Researcher: This site on the addiction module toxin RelE, from Thermoactinomycetaceae, mixes hydrophobic helix surfaces with charged side chains. A binder has to cover the former without stripping water from the latter and leaving them unpaired.

The target is: MIEKYHPQFRDDLLFIASRLGRKRFQEFLIQLDRAIVQVIRNPYKAARLKYPPLTGFRKKKFFSVARPRKRQRPDLRLIYRYIPEKKTIYFAAVGFRIAQKPRNPHDVYQRAKKRDLSEGIENNSSSN

The starting nanobody is: EVQLVESGGGLVKPGGSLRLSCAASGFFFDLTVLAWFRQAPGKEREFVSAISRGGSTYYADSVKGRFTISRDNAKNSLYLQMNSLRAEDTAVYYCAASWVPIGPRNENRYHVWGQGTLVTVSS

This is the structural model for those sequences.
Amino acid sequence: MIEKYHPQFRDDLLFIASRLGRKRFQEFLIQLDRAIVQVIRNPYKAARLKYPPLTGFRKKKFFSVARPRKRQRPDLRLIYRYIPEKKTIYFAAVGFRIAQKPRNPHDVYQRAKKRDLSEGIENNSSSN
Amino acid sequence: EVQLVESGGGLVKPGGSLRLSCAASGFFFDLTVLAWFRQAPGKEREFVSAISRGGSTYYADSVKGRFTISRDNAKNSLYLQMNSLRAEDTAVYYCAASWVPIGPRNENRYHVWGQGTLVTVSS
Repeated sequence: MIEKYHPQFRDDLLFIASRLGRKRFQEFLIQLDRAIVQVIRNPYKAARLKYPPLTGFRKKKFFSVARPRKRQRPDLRLIYRYIPEKKTIYFAAVGFRIAQKPRNPHDVYQRAKKRDLSEGIENNSSSN
Repeated sequence: EVQLVESGGGLVKPGGSLRLSCAASGFFFDLTVLAWFRQAPGKEREFVSAISRGGSTYYADSVKGRFTISRDNAKNSLYLQMNSLRAEDTAVYYCAASWVPIGPRNENRYHVWGQGTLVTVSS
């Protein structure tokens, strides 16, 4: 399995770090690692995104903490696309789901929609 | 701002030693996997060594027993002690950092890179 990351994926991690601070970011990194492993093991399990420009991408929902409150919903999304012909998973974005109106520019879907995602579809153009 | 800055490169005779340093700023250094990569002229960049958050070390076969990676989280610094240097070790050496621990040998997992420091091993 080949893994590729959008160049702005690091900007997502830096933003999350700035928002959580050190201790909570350390817990987030553990949860992110688990989410990535789960996607690699079954890239078809997570729900598909249906609307442009994210059509064909999937969202892995996960918690930023190991022990969420009883009724807490997953606060994070890992946005990816699986390209089975190339055995490649392309990680486009990671971030918080911020559903409030008006749309927050740091909502994970707003961040992902603004990216050039064509490189994640074409194996040859993302060789860096 | 997020930076990695290498130092300690230079000219050394075969059999000699050098110690490379990498100073980090602008991110949580101790929460990263750190690595050294190198690139000889006209060749592809290759993995040299990595060190996990917990201190586990990884080495390319070509450098095992001669190179030692270490980290000092208090100083936000990564080191590479290079002993018994050979002409084949001549390259630009890059330090790199990643928050994603899976695949420490895979350069695509490293999102923060230094500018490189040149090591020349020559008579």

How do they meet?

Modeller: All the structures and binding effects here are computed, not measured. Numbering is sequential along each chain, not by an antibody scheme. In the binder's CDR1 loop, Phe28 and Leu31 lie against target Phe25, while Asp30 pairs with target Arg22. CDR3 covers the target's Leu13 and Leu14 and reaches its Glu3, Tyr5, Arg10 and Asp33.

Researcher: What does Phe28Tyr/Leu31Lys/His111Ala do to the binder?

Modeller: It ranks far lower than the start, which stays the running best. Originally, Phe28 and Leu31 meet target Phe25, and His111 rests on target Tyr5 and Arg10. The variant has no reliable bound structure, and no mutation can be singled out.

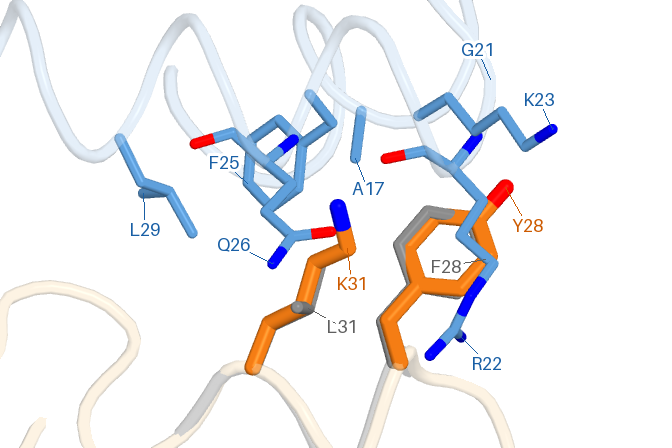
Phe28Tyr/Leu31Lys laid onto the earlier design's pose near target Arg22, Phe25 and Leu29, with old side chains gray, new ones orange and target residues blue. In every panel, a dashed line is a polar contact in that particular model; the discussion ignores those that don't recur across predictions.

Researcher: What about Arg109Tyr?

Modeller: That is predicted to bind more weakly, so Arg109 stays. Both side chains lie against target Glu3 and Tyr5, but tyrosine offers Glu3 a hydrogen bond where arginine forms a salt bridge. Losing the charge pairing is the likely cost, although contacts also shift elsewhere.

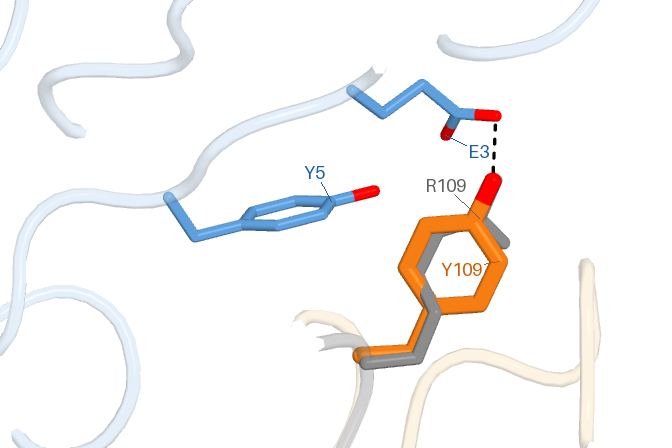
Arg109Tyr beside target Glu3 and Tyr5.

Researcher: How does Phe28Gln/Asp30Glu/Arg109Asn fare?

Modeller: It is expected to hurt badly and is dropped. It removes the ring covering target Ala17 and Phe25, along with the positive charge facing target Glu3. Either loss could matter, but the variant cannot be placed with confidence, so its contacts are unknown.

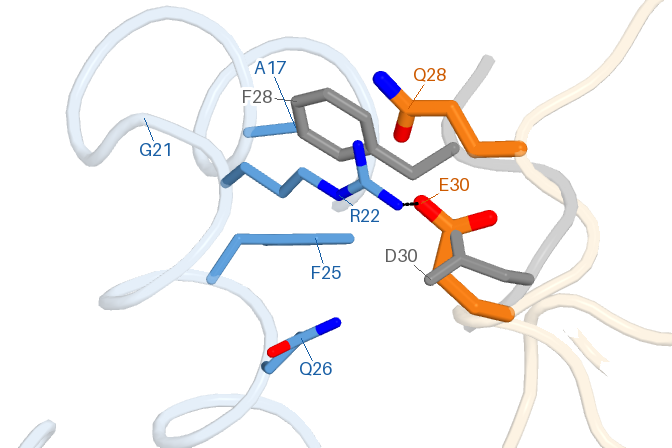
Phe28Gln/Asp30Glu near target Ala17, Arg22 and Phe25.

Researcher: And Trp99Met?

Modeller: The ranking hardly moves, and Trp99 stays. Methionine keeps tryptophan's contacts with target Leu13, Leu14 and Phe25, losing Leu29. This patch seems to accept a flexible hydrophobic chain about as well as a large ring.

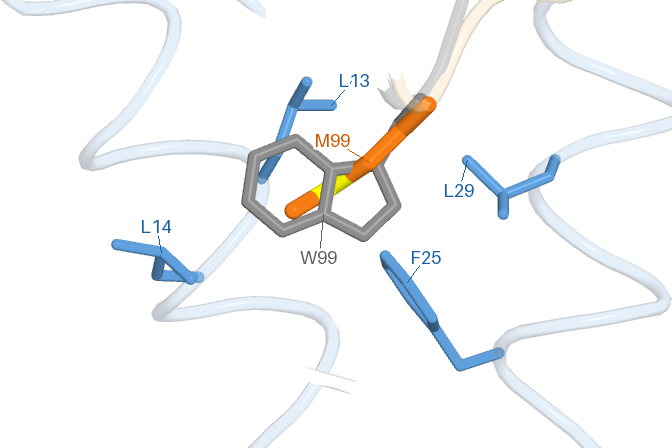
Trp99Met among target Leu13, Leu14, Phe25 and Leu29.

Researcher: What happens with Leu31His/Arg53Val/Ile102Phe?

Modeller: Predicted binding is much weaker, so the start remains the running best. There, Leu31 lies along target Phe25, Gln26 and Leu29, Arg53 grazes that Leu29, and Ile102 meets target Asp33. Without a trustworthy arrangement for the variant, contacts cannot explain the drop.

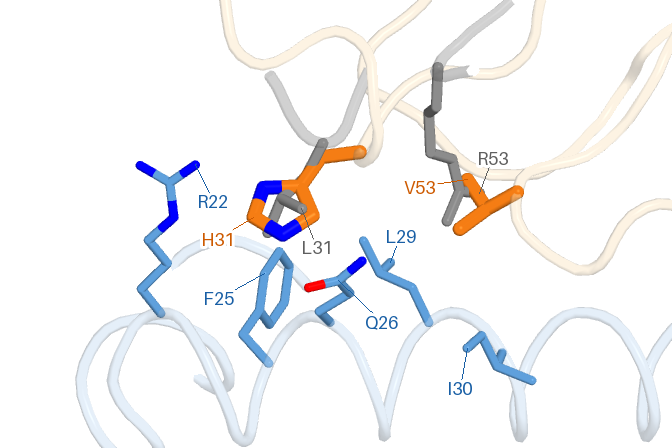
Leu31His/Arg53Val near target Phe25, Gln26 and Leu29.

Researcher: Where does Asn108Ile/His111Glu rank?

Modeller: Far lower, and it is set aside. Asn108 only brushes target Glu3 and Tyr5, whereas His111 sits against Tyr5 and Arg10. That makes position 111 a suspect, but the mutations come together and yield no dependable complex.

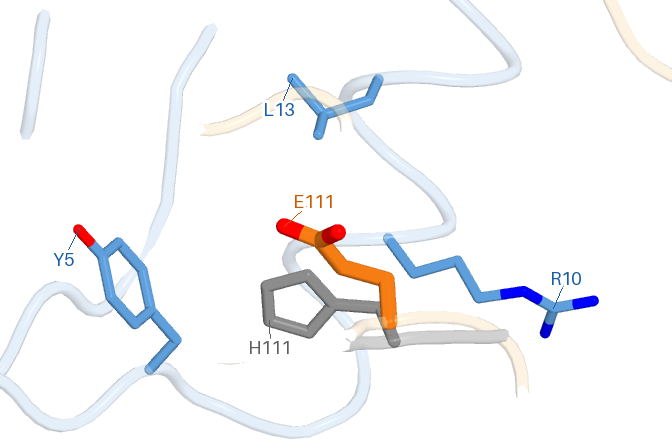
His111Glu near target Tyr5, Arg10 and Leu13.

Researcher: What of Leu31Gln/Trp99Met/Pro101Arg?

Modeller: It is about level with the start and is not kept. Gln31 gives up target Phe25 and Leu29 but hydrogen-bonds to the backbone of Arg22. Met99 again loses target Leu29. Where proline simply touches target Asp33, Arg101 makes a salt bridge and a backbone hydrogen bond. The polar gains may offset the lost packing.

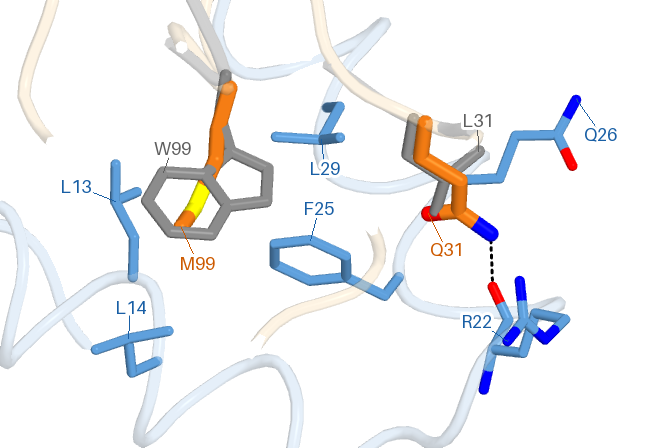
Leu31Gln/Trp99Met with target Leu13, Arg22, Phe25 and Gln26.

Researcher: And Ile102Arg?

Modeller: This design is predicted to bind much more tightly and becomes the running best. Isoleucine sets a hydrocarbon against the target's charged Asp33. Arginine forms salt bridges with both Asp33 and Glu3 and also lies against target Val37. A polar, positive side chain apparently suits this acidic spot, even though binder Val100 loosens from target Ile36.

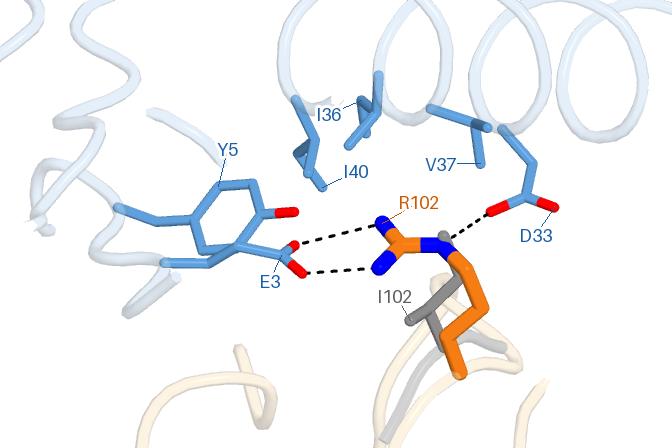
Ile102Arg with target Glu3, Asp33 and Val37.

Researcher: On that background, what does Phe28Tyr/Val100Leu do?

Modeller: It ranks higher, and both mutations carry forward. Tyr28 keeps the ring's contacts with target Ala17, Gly21, Arg22 and Phe25, adding a hydrogen bond to the Arg22 backbone. Where valine scarcely reaches the target, the longer Leu100 settles against its Tyr5, Leu32 and Ile36. Either or both could account for the gain, which comes despite Arg102 losing its bridge to target Glu3.

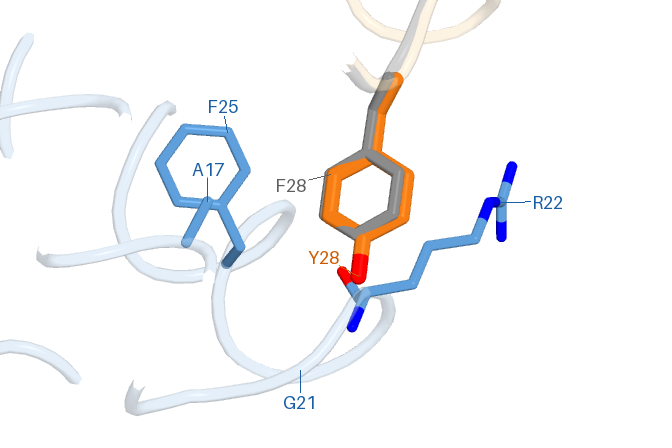
Phe28Tyr beside target Ala17, Gly21, Arg22 and Phe25.

Researcher: How about Pro101His/Arg102Asn?

Modeller: Predicted binding is essentially unchanged, so the running best stands. His101 replaces proline's packing with a backbone hydrogen bond to target Asp33. Asn102 loses the salt bridge and only skims target Asp33 and Val37. Perhaps the new bond compensates, or perhaps much of arginine's benefit lies in replacing a hydrophobic residue beside an acid.

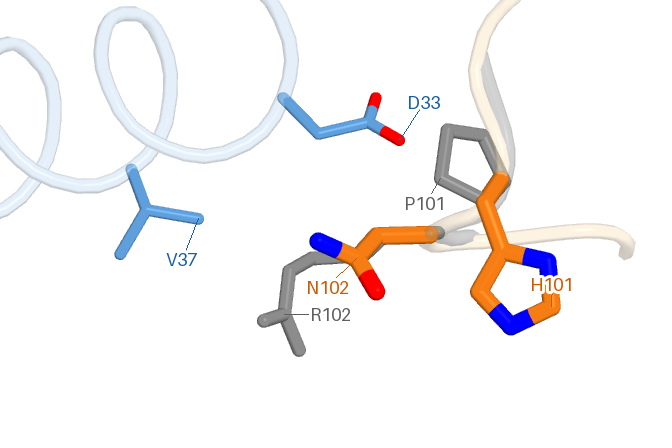
Pro101His/Arg102Asn near target Asp33 and Val37.

Researcher: What is predicted for Val33Thr/Arg53Thr/His111Leu?

Modeller: The combination is expected to help and becomes the running best. In the preceding best, His111 rests only on target Arg10, while Leu111 also reaches Tyr5. Binder Trp99 gains target Arg10, and Leu100 loses Ile36. Neither threonine touches the target steadily, and their predecessors have little or no contact. Leucine's packing is thus a plausible cause, though it is not isolated.

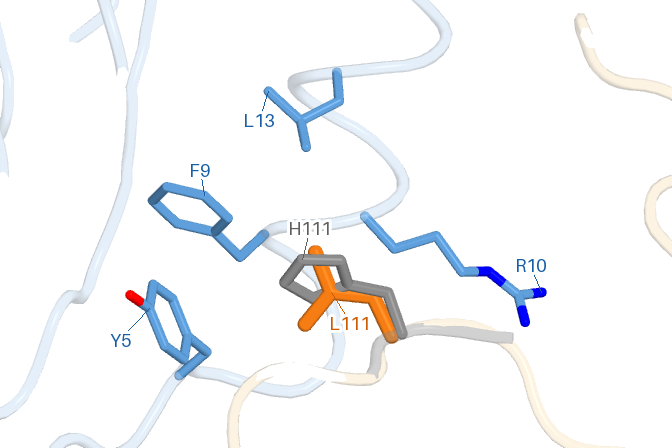
His111Leu among target Tyr5, Phe9, Arg10 and Leu13.

Researcher: And Asp30Glu/Leu31Phe/Trp99Phe?

Modeller: It ranks about the same and is not adopted. Glu30 preserves the salt bridge to target Arg22, and Phe31 covers the same residues as leucine. The smaller Phe99 holds target Leu13, Phe25 and Leu29 but releases Arg10 and Leu14. Each position keeps its chemical character, which may explain the tolerance.

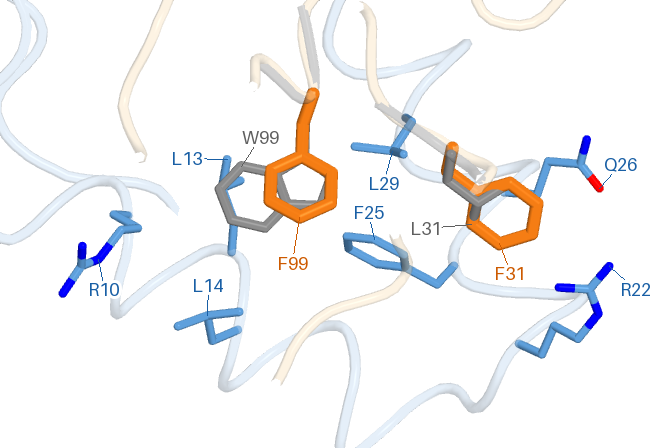
Leu31Phe/Trp99Phe with target Leu13, Arg22, Phe25 and Leu29.

Researcher: What does Leu111Glu do?

Modeller: Modelled binding is far weaker, so Leu111 stays. Glutamate leaves target Tyr5 and touches Arg10 and Leu13, without forming a salt bridge to that arginine. Elsewhere, binder Arg102 regains its bridge to target Glu3, while Asn108 loses a hydrogen bond to the Glu3 backbone. The likely problem is a carboxylate shedding water in partly hydrophobic surroundings. A nearby opposite charge does not guarantee a partner.

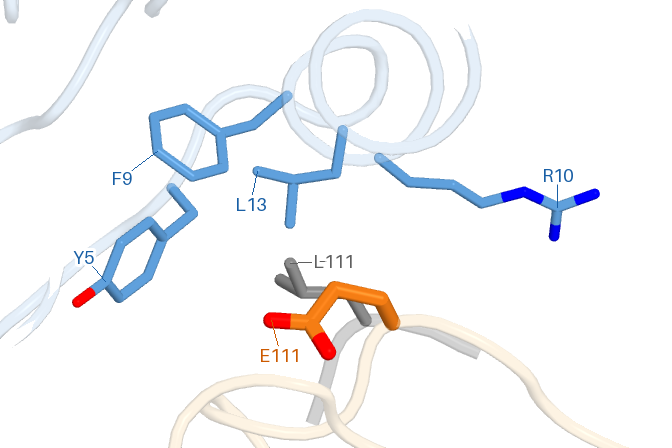
Leu111Glu among target Tyr5, Phe9, Arg10 and Leu13.

Researcher: How does Leu31Phe do alone?

Modeller: It makes no appreciable difference to the ranking, and leucine is retained. Both side chains cover target Arg22, Phe25, Gln26 and Leu29, while binder Tyr28 slips off Gly21. The ring appears to fit without adding anything useful.

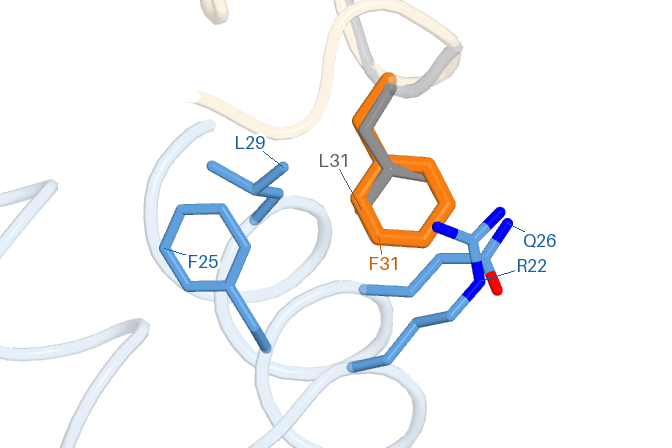
Leu31Phe beside target Arg22, Phe25, Gln26 and Leu29.

Researcher: What about Phe27Tyr/Arg102Phe?

Modeller: That design ranks lower and is not kept. Position 27 only grazes target Leu14 with either ring. Phe102 still meets target Asp33 but loses the salt bridge and the Val37 contact. A hydrophobic group against the acid is the probable cause, as with isoleucine, though the mutations are not separated.

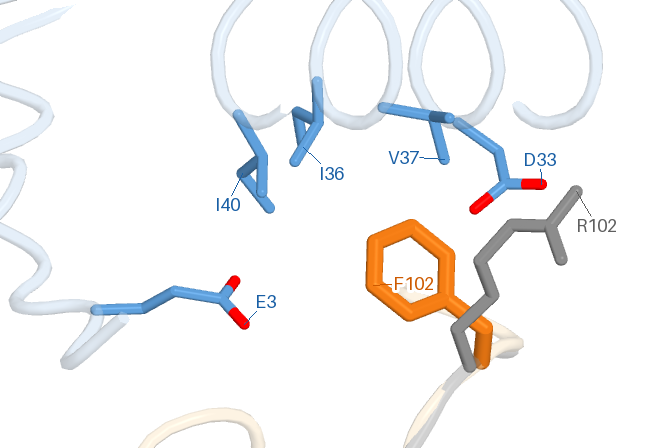
Arg102Phe near target Glu3, Asp33 and Val37.

Researcher: Which design is best overall?

Modeller: The one carrying Phe28Tyr/Val33Thr/Arg53Thr/Val100Leu/Ile102Arg/His111Leu. It ranks far higher than the start, and its interface is predicted with confidence.

Its sequence is: EVQLVESGGGLVKPGGSLRLSCAASGFYFDLTTLAWFRQAPGKEREFVSAISTGGSTYYADSVKGRFTISRDNAKNSLYLQMNSLRAEDTAVYYCAASWLPRGPRNENRYLVWGQGTLVTVSS

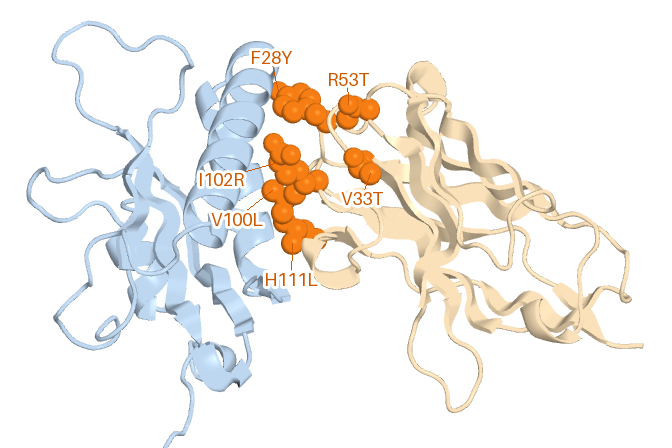
The whole final complex, with the target pale blue, the binder pale orange and side chains that differ from the start as orange spheres.

Researcher: What does this target want from a binder?

Modeller: The predictions favor hydrophobic cover for the helices, with polar partners for the target's charges. In CDR1, that means an aromatic residue at 28 over target Phe25, an acid at 30 facing target Arg22, and leucine or phenylalanine at 31.

In CDR3, position 99 accepts tryptophan, methionine or, in combination, phenylalanine. Leucines at 100 and 111 lie against target Tyr5, although each arrives with other mutations. Arginine at 102, facing target Asp33, gives the clearest single gain, though asparagine with His101 does about as well. Arginine is also favored at 109, opposite target Glu3.

The predictions argue against hydrophobic side chains at 102, against giving up the positive charge at 109, and strongly against glutamate at 111.